# Mutating a nanobody against an Aspergillus phosphotransferase domain protein

The target was an aminoglycoside phosphotransferase domain-containing protein from Aspergillus: MKPWLTPQNRKDIDRRLGVLAQNIGQHVSDSFGTLEQVASGAGRRSWREAFVILFESILRDSEDVFVNLPYAEIRHQLSRLSPALEEITSPQLVVIDFGHPTQVLVDPESKKLSGVVDLGKTLWGDIYMAEMFEEPSSSMLDGFGQSRIVGSEMERIRQLLYVLLS

The starting binder was a 119-residue nanobody: QVQLVESGGGLVQAGGSLRLSCAASGSISSIYRAGWYRQAPGKQRELVATITFRGRIRYADSVKGRFTISRDNAKNTVYLQMNSLKPEDTAVYYCRHLEFQDHDGGEYWGQGTQVTVSS

Backbone model:
């Protein structure tokens, strides 16, 4: 937390983060999946398939360490909702946790964004999977350069899937 | 159907504390995401805090370090502990659930509870 930042400083930082997120999303790949999967030739042609593989891996990791979750209900919702992922046909570079406060460097004199560090959760997939789109500030959306398309049932369903994963 | 009832609002002096509660009833799954939002007069409703069923928490920057969201799944209740309250925290506070079992929106709101912070 950087308590010395004014509301306007925070809006300016958010706008710049939005610009960076848009630039990251301009990178595309031939297939969907983690960076390692795509680099090794194990990427998938379908976002639905890549997402289900990722999701199931996370669920199995949780089961292996005895995290108490309603796994049957989660898998049911994944199966029910995953057809909405089929509309995503372009594998874009996504940093899922982009702009998290622990990753944001701010110059204390200028009060401006100076850098972003520790970008570990990266994949080729749906750009709107990034956490910044869950509850985005208006400044961040302004820097990103797109209005969210309101009312699309499939986009709403995809957002539910991304919340379910998180 | 899910019904949400907020409680715990009121009038408090600056620097004081309040604890809001959001009790949920009806056909509730444990996999919902819950949140607190607020709307001050003449302003748009804004996010305060969210918590997922897996325990991932997010806060608005304006409340980080002062407010704490938590949930009690046994009671289907979500809390917002508000410390070090400021006059700019004055608003109607709303509880929101995003439920995964309901195709028709999946979004439920409470009616709101007023929080007023006097200087």

The site was largely helical. The target's Leu69, Ile74, Leu160, Val163 and Leu164 offered a hydrophobic surface to binder Phe53, Leu98 and Phe100, while its acidic Glu134 and Glu135 paired with binder arginines. Numbering is sequential along each chain, not by an antibody scheme, and every mutation was in the binder. All structures and outcomes here are a model's predictions, plausible but never measured.

## Gly105 to Val

Replacing Gly105 in CDR3 with Val was computed to be unfavorable. Glycine had only grazed target Arg156. Valine reached target Leu160, but binder Leu98 lost its hold on that residue and Val163, suggesting that the new contact displaced existing packing.

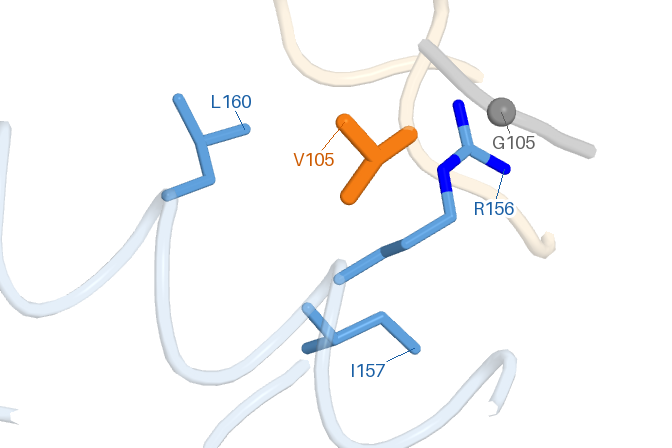
Gly105 to Val near target Arg156, Ile157 and Leu160, with the old residue overlaid in gray, the new one orange and the target blue. Only one of the repeated predictions is pictured each time, with dashes for its possible hydrogen bonds; the description keeps to bonds found in a majority of the models.

## Arg33 to Tyr and Arg54 to Tyr

With Tyr replacing both Arg33 in CDR1 and Arg54 in CDR2, predicted binding was weaker. Tyr33 exchanged salt bridges to target Glu134 and Glu135 for hydrogen bonds. Tyr54 hydrogen-bonded to target Ser166 and the Val163 backbone, giving up the Leu165 backbone and Leu69. Either mutation could have been responsible.

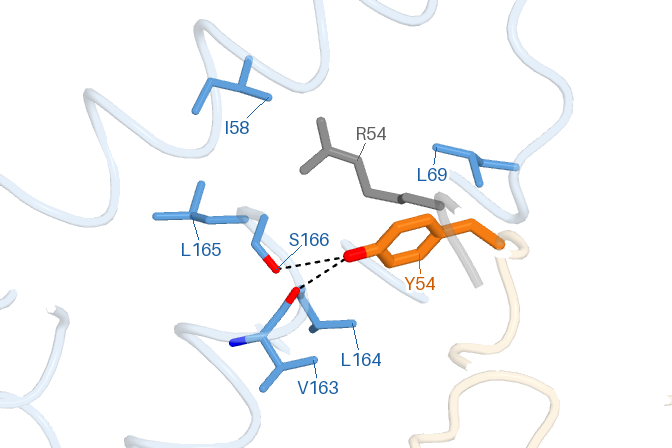
Arg54 to Tyr near target Ile58, Leu69 and Val163 through Ser166.

## Asp104 to Glu

Changing Asp104 in CDR3 to Glu was predicted to be neutral. Neither acid touched the target consistently, so the extra length seemed to offer little. The starting design remained the running best.

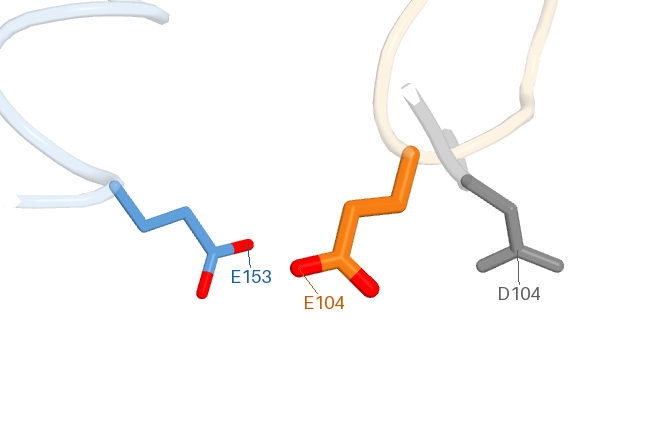
Asp104 to Glu near target Glu153.

## Arg33 to Asn and Arg56 to Gly

The candidate combining Arg33 to Asn with Arg56 to Gly in CDR2 was expected to be a much weaker binder, and had no reliable pose. Both arginines had formed salt bridges to target Glu134, so losing positive charge beside the acidic patch was a plausible cause.

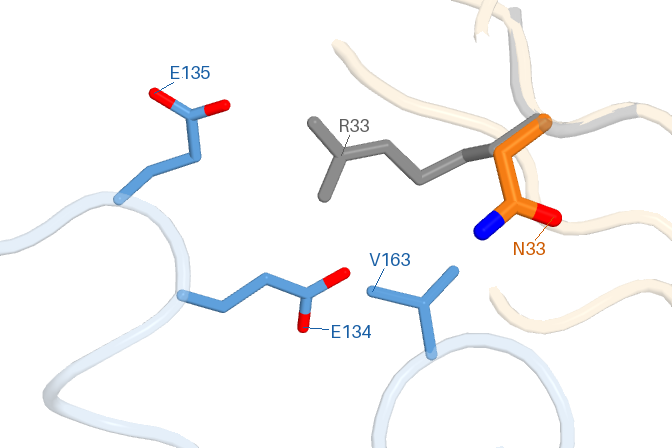
Arg33 to Asn, laid onto the earlier pose, near target Glu134, Glu135 and Val163.

## Ser29 to Leu

Mutating Ser29 in CDR1 to Leu was predicted to be deleterious. Serine had brushed target Glu73, whereas leucine found no lasting partner, and binder Ile31 also lost Glu73. The added hydrophobic bulk apparently had nothing to settle against.

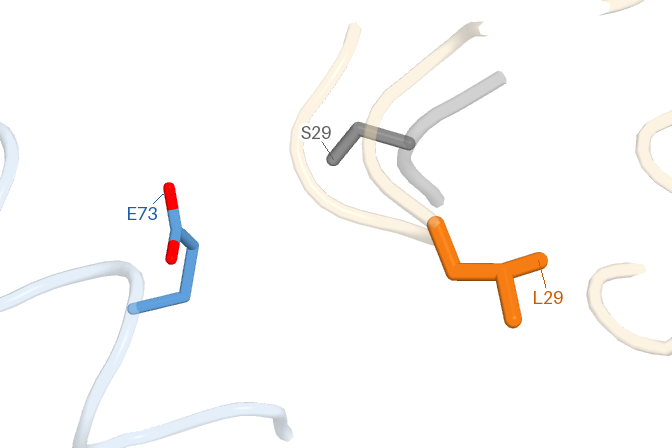
Ser29 to Leu near target Glu73.

## Arg54 to Tyr and Gly105 to Leu

Together, Arg54 to Tyr and Gly105 to Leu were computed to be strongly unfavorable. Arg54 had lain against target Leu69 and Ser166, and Gly105 near Arg156. Without a dependable pose, the new side chains could not be assessed.

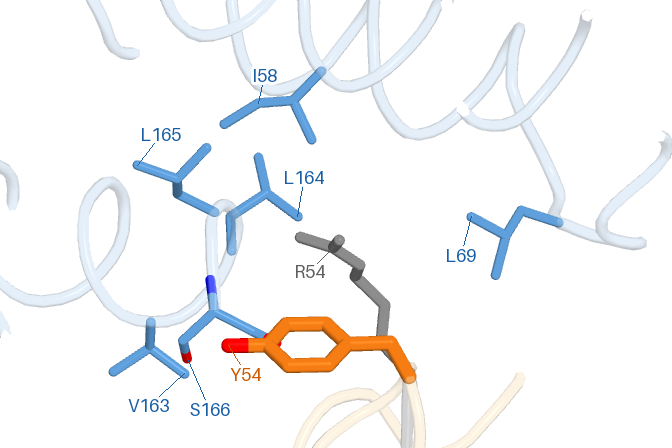
Arg54 to Tyr, laid onto the earlier pose, near target Ile58, Leu69 and Val163 through Ser166.

## Arg33 to Tyr and Leu98 to Gln

Pairing Arg33 to Tyr with Leu98 to Gln in CDR3 made predicted binding far weaker and left the pose uncertain. The mutations removed a charge facing the target's glutamates and put a polar amide where leucine had covered target Leu160 and Val163. Both were plausibly costly.

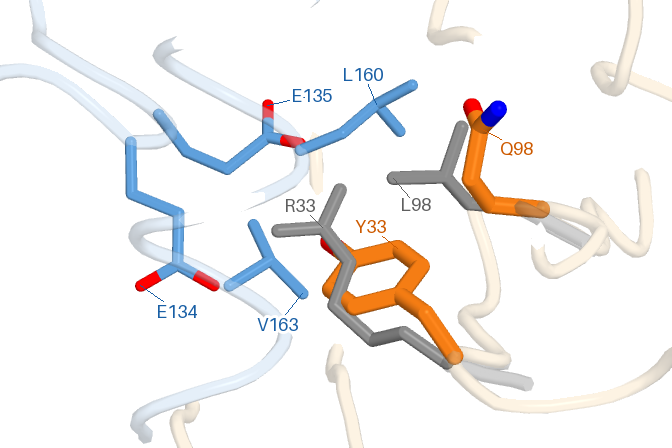
Arg33 to Tyr and Leu98 to Gln, laid onto the earlier pose, near target Glu134, Glu135, Leu160 and Val163.

## Leu98 to Ile

Leu98 to Ile was predicted to be beneficial, and this candidate became the running best. Isoleucine kept target Val163 but lost Leu160, so added contact did not explain the gain. Branching nearer the backbone may have suited the loop while preserving hydrophobic character.

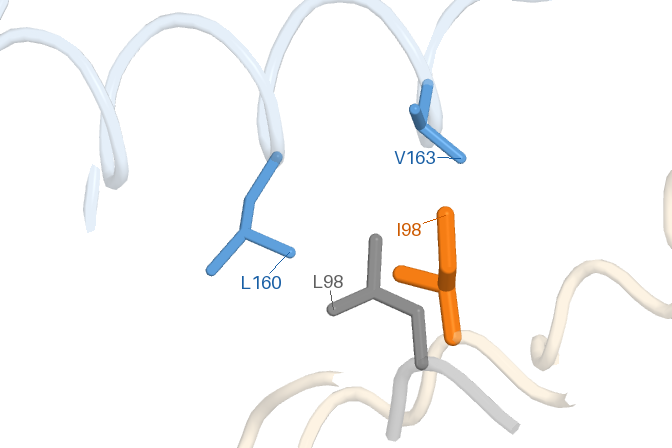
Leu98 to Ile near target Leu160 and Val163.

## Arg56 to Gln and Gly106 to Asp

Predicted binding fell sharply with Arg56 to Gln plus Gly106 to Asp in CDR3, and no trustworthy pose emerged. In the running best, Arg56 had paired with target Glu131 and Glu134, while Gly106 had no regular partner. Both mutations made the binder more negative, which may have suited this acidic patch poorly.

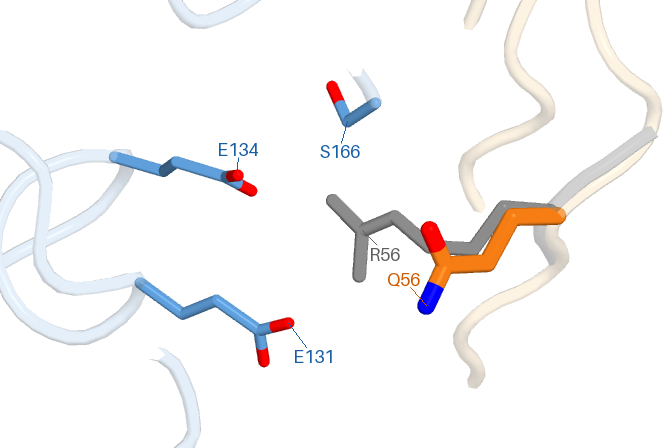
Arg56 to Gln, laid onto the earlier pose, near target Glu131, Glu134 and Ser166.

## Phe100 to Leu

Substituting Leu for Phe100 in CDR3 was computed to be highly unfavorable. Leucine retained target Gln77, Leu160 and Leu164 and traded Val163 for Leu81, while binder Thr52 lost a hydrogen bond to the target's Ser166 backbone. These modest changes did not explain so large a drop.

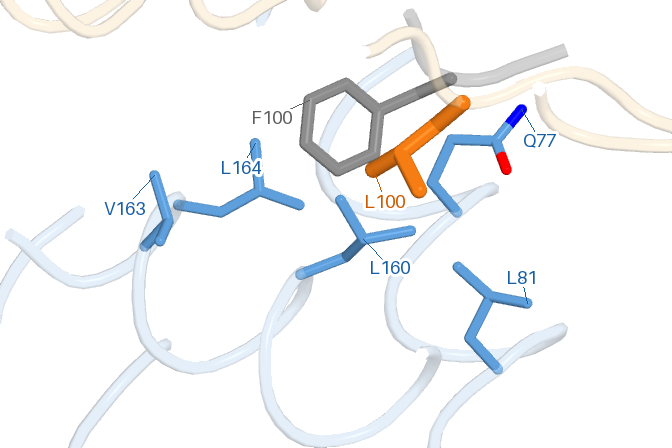
Phe100 to Leu near target Gln77, Leu81, Leu160, Val163 and Leu164.

## Arg33 to Tyr

Arg33 to Tyr alone gave a candidate expected to be a weaker binder. Tyrosine still touched target Val163, but replaced the Glu134 salt bridge with a hydrogen bond and packing. A neutral hydroxyl seemed a poor substitute for a positive charge.

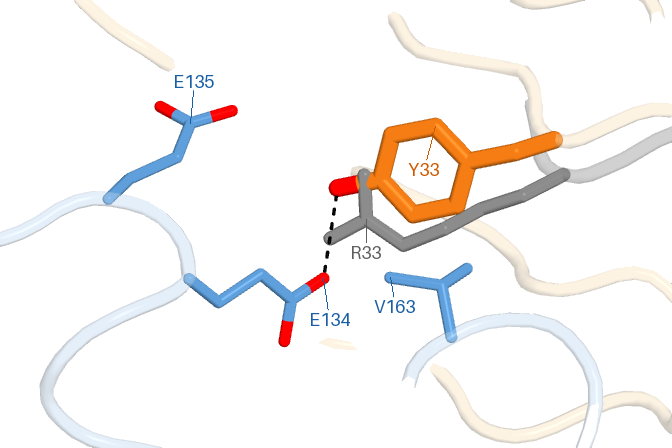
Arg33 to Tyr near target Glu134, Glu135 and Val163.

## Arg54 to Tyr and Phe100 to Ile

With Arg54 to Tyr and Phe100 to Ile, predicted binding was stronger, and both joined Ile98 in the running best. Tyr54 kept the hydrogen bond to the target's Leu165 backbone and left Leu69 to rest against Ile58 and Leu165, hydrophobic partners suited to a ring. Binder Phe53 gained target Phe55.

Ile100, like Leu100 earlier, traded target Val163 for Leu81, so that exchange alone could not account for the improvement. Neither mutation was tested singly, and neither could be credited separately.

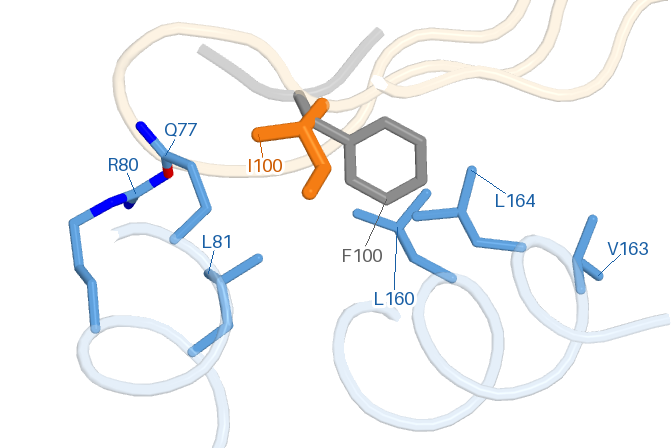
Phe100 to Ile near target Gln77, Arg80, Leu81, Leu160, Val163 and Leu164.

## Gly105 to Leu

On this background, Gly105 to Leu was predicted to be strongly deleterious. Glycine had skimmed target Arg156 and Leu160, whereas leucine engaged Gln77 and Leu81 in a shifted pose. Binder Ile31 and Phe53 both lost target Ile74, suggesting that the original arrangement lacked room for leucine.

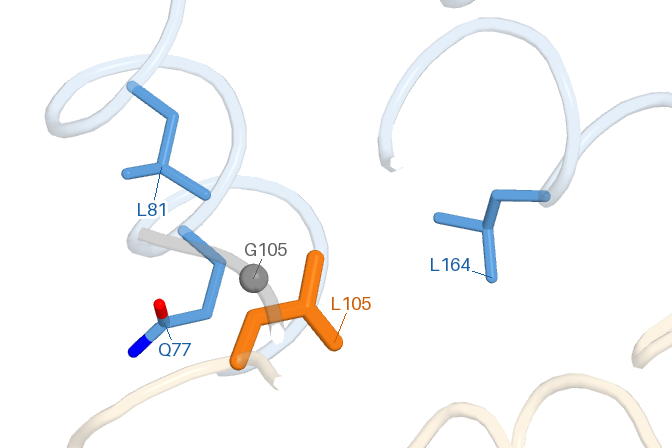
Gly105 to Leu, with the old binder overlaid, near target Gln77, Leu81 and Leu164.

## Ser29 to Leu and Gly105 to Leu

Combining Ser29 to Leu with Gly105 to Leu was computed to be unfavorable. Position 29 stayed out of steady contact. The pose moved again, with Leu105 against target Gln77, Leu81, Leu160 and Leu164, the surface that binder Ile100 had covered. Why the loss was milder than with Leu105 alone was unclear.

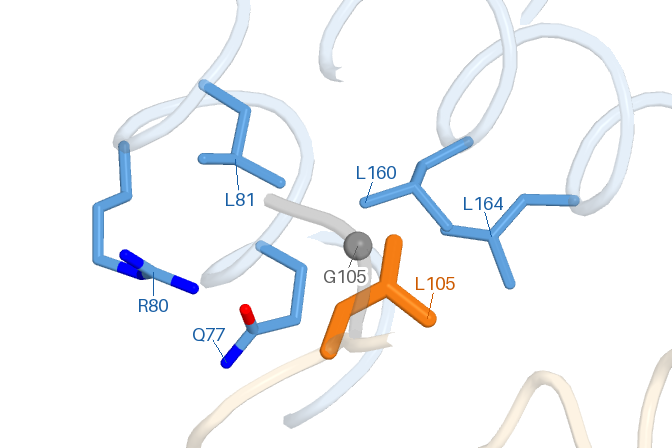
Gly105 to Leu, with the old binder overlaid, near target Gln77, Arg80, Leu81, Leu160 and Leu164.

## Arg33 to Tyr

Predicted binding was much weaker when Arg33 to Tyr was made in the updated running best. Arginine's salt bridge to target Glu134 and hydrogen bond to Ser166 gave way to hydrogen bonds with Glu134 and Glu135. The binder shifted, and its Tyr54 lost target Ile58 and the Leu165 backbone, implying that Arg33 had helped position CDR2.

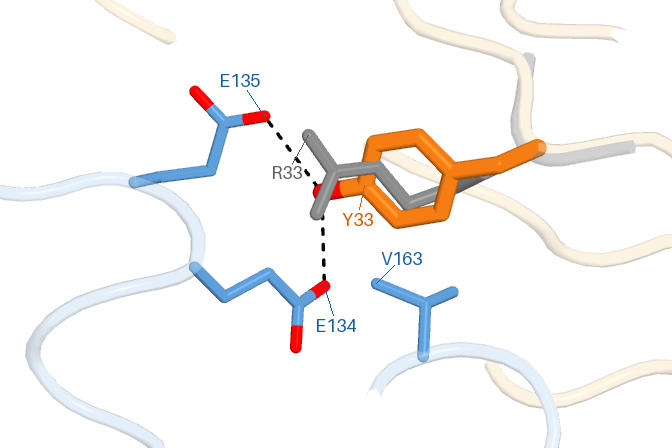
Arg33 to Tyr, with the old binder overlaid, near target Glu134, Glu135 and Val163.

## Asp104 to Glu

Asp104 to Glu left predicted binding essentially unchanged. Asp104 now formed a salt bridge with target Arg156 while lying near the like-charged Glu153. Glutamate reproduced both interactions, and Asp was retained.

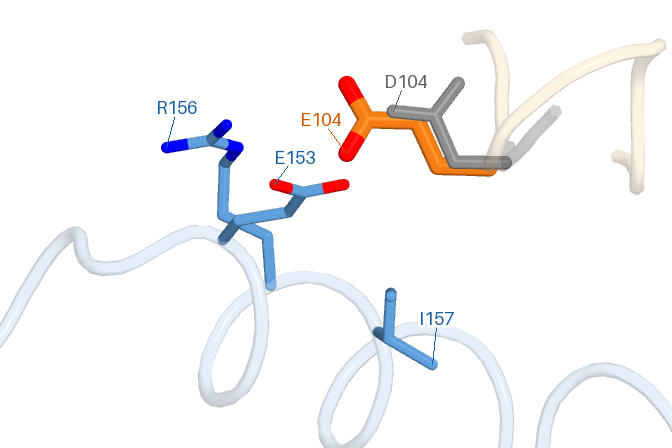
Asp104 to Glu near target Glu153, Arg156 and Ile157.

## Ser29 to Leu and Arg33 to Tyr

The candidate carrying Ser29 to Leu and Arg33 to Tyr was expected to be a far weaker binder, with no convincing pose. Ser29 had contributed no stable contact, but Arg33 had engaged target Glu134, Val163 and Ser166. The result agreed with each mutation's earlier showing alone.

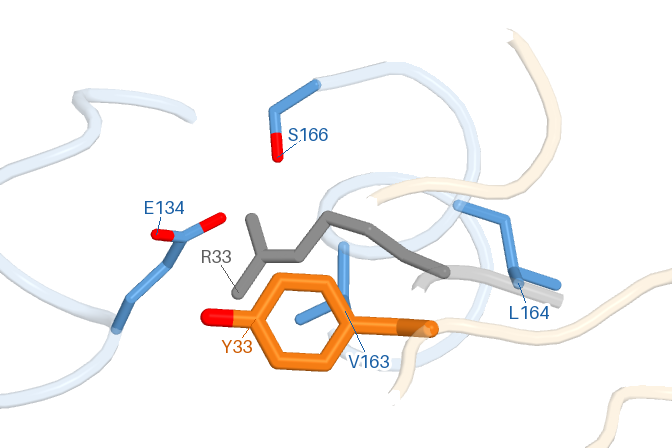
Arg33 to Tyr near target Glu134, Val163, Leu164 and Ser166.

## What the target wants from a binder

The best design carried Arg54 to Tyr, Leu98 to Ile and Phe100 to Ile: QVQLVESGGGLVQAGGSLRLSCAASGSISSIYRAGWYRQAPGKQRELVATITFYGRIRYADSVKGRFTISRDNAKNTVYLQMNSLKPEDTAVYYCRHIEIQDHDGGEYWGQGTQVTVSS

Its interface was modelled with confidence, and its predicted binding was far stronger than that of the starting design.

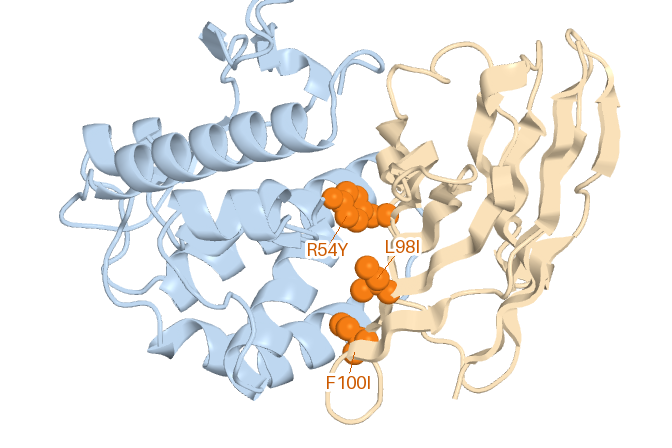
The final complex, with the target pale blue, the binder pale orange and the mutated side chains as orange spheres.

The predictions favored hydrophobic side chains over the target's helices: binder Ile98 on Val163, and Ile100 on Leu81, Leu160 and Leu164. Ile100 was favored in combination with Tyr54, which lay against target Ile58 and Leu165. Binder Ile31 and Phe53, never varied, covered the area around target Ile74.

At the acidic patch, the predictions favored positive charge. Binder Arg33 paired with target Glu134, supported by the untested Arg96 at Glu134 and Glu135 and Arg58 at Glu131. The case for binder Arg56 was less certain, since it was never mutated alone and ended near the like-charged target Lys121. In CDR3, the backbone of residues 101 to 103 hydrogen-bonded to target Arg80, and either acid at 104 served opposite target Arg156.

The predictions argued against Tyr at binder position 33, Leu at 29 or 100, and Val or Leu in place of Gly105, where new contacts came at the expense of established packing.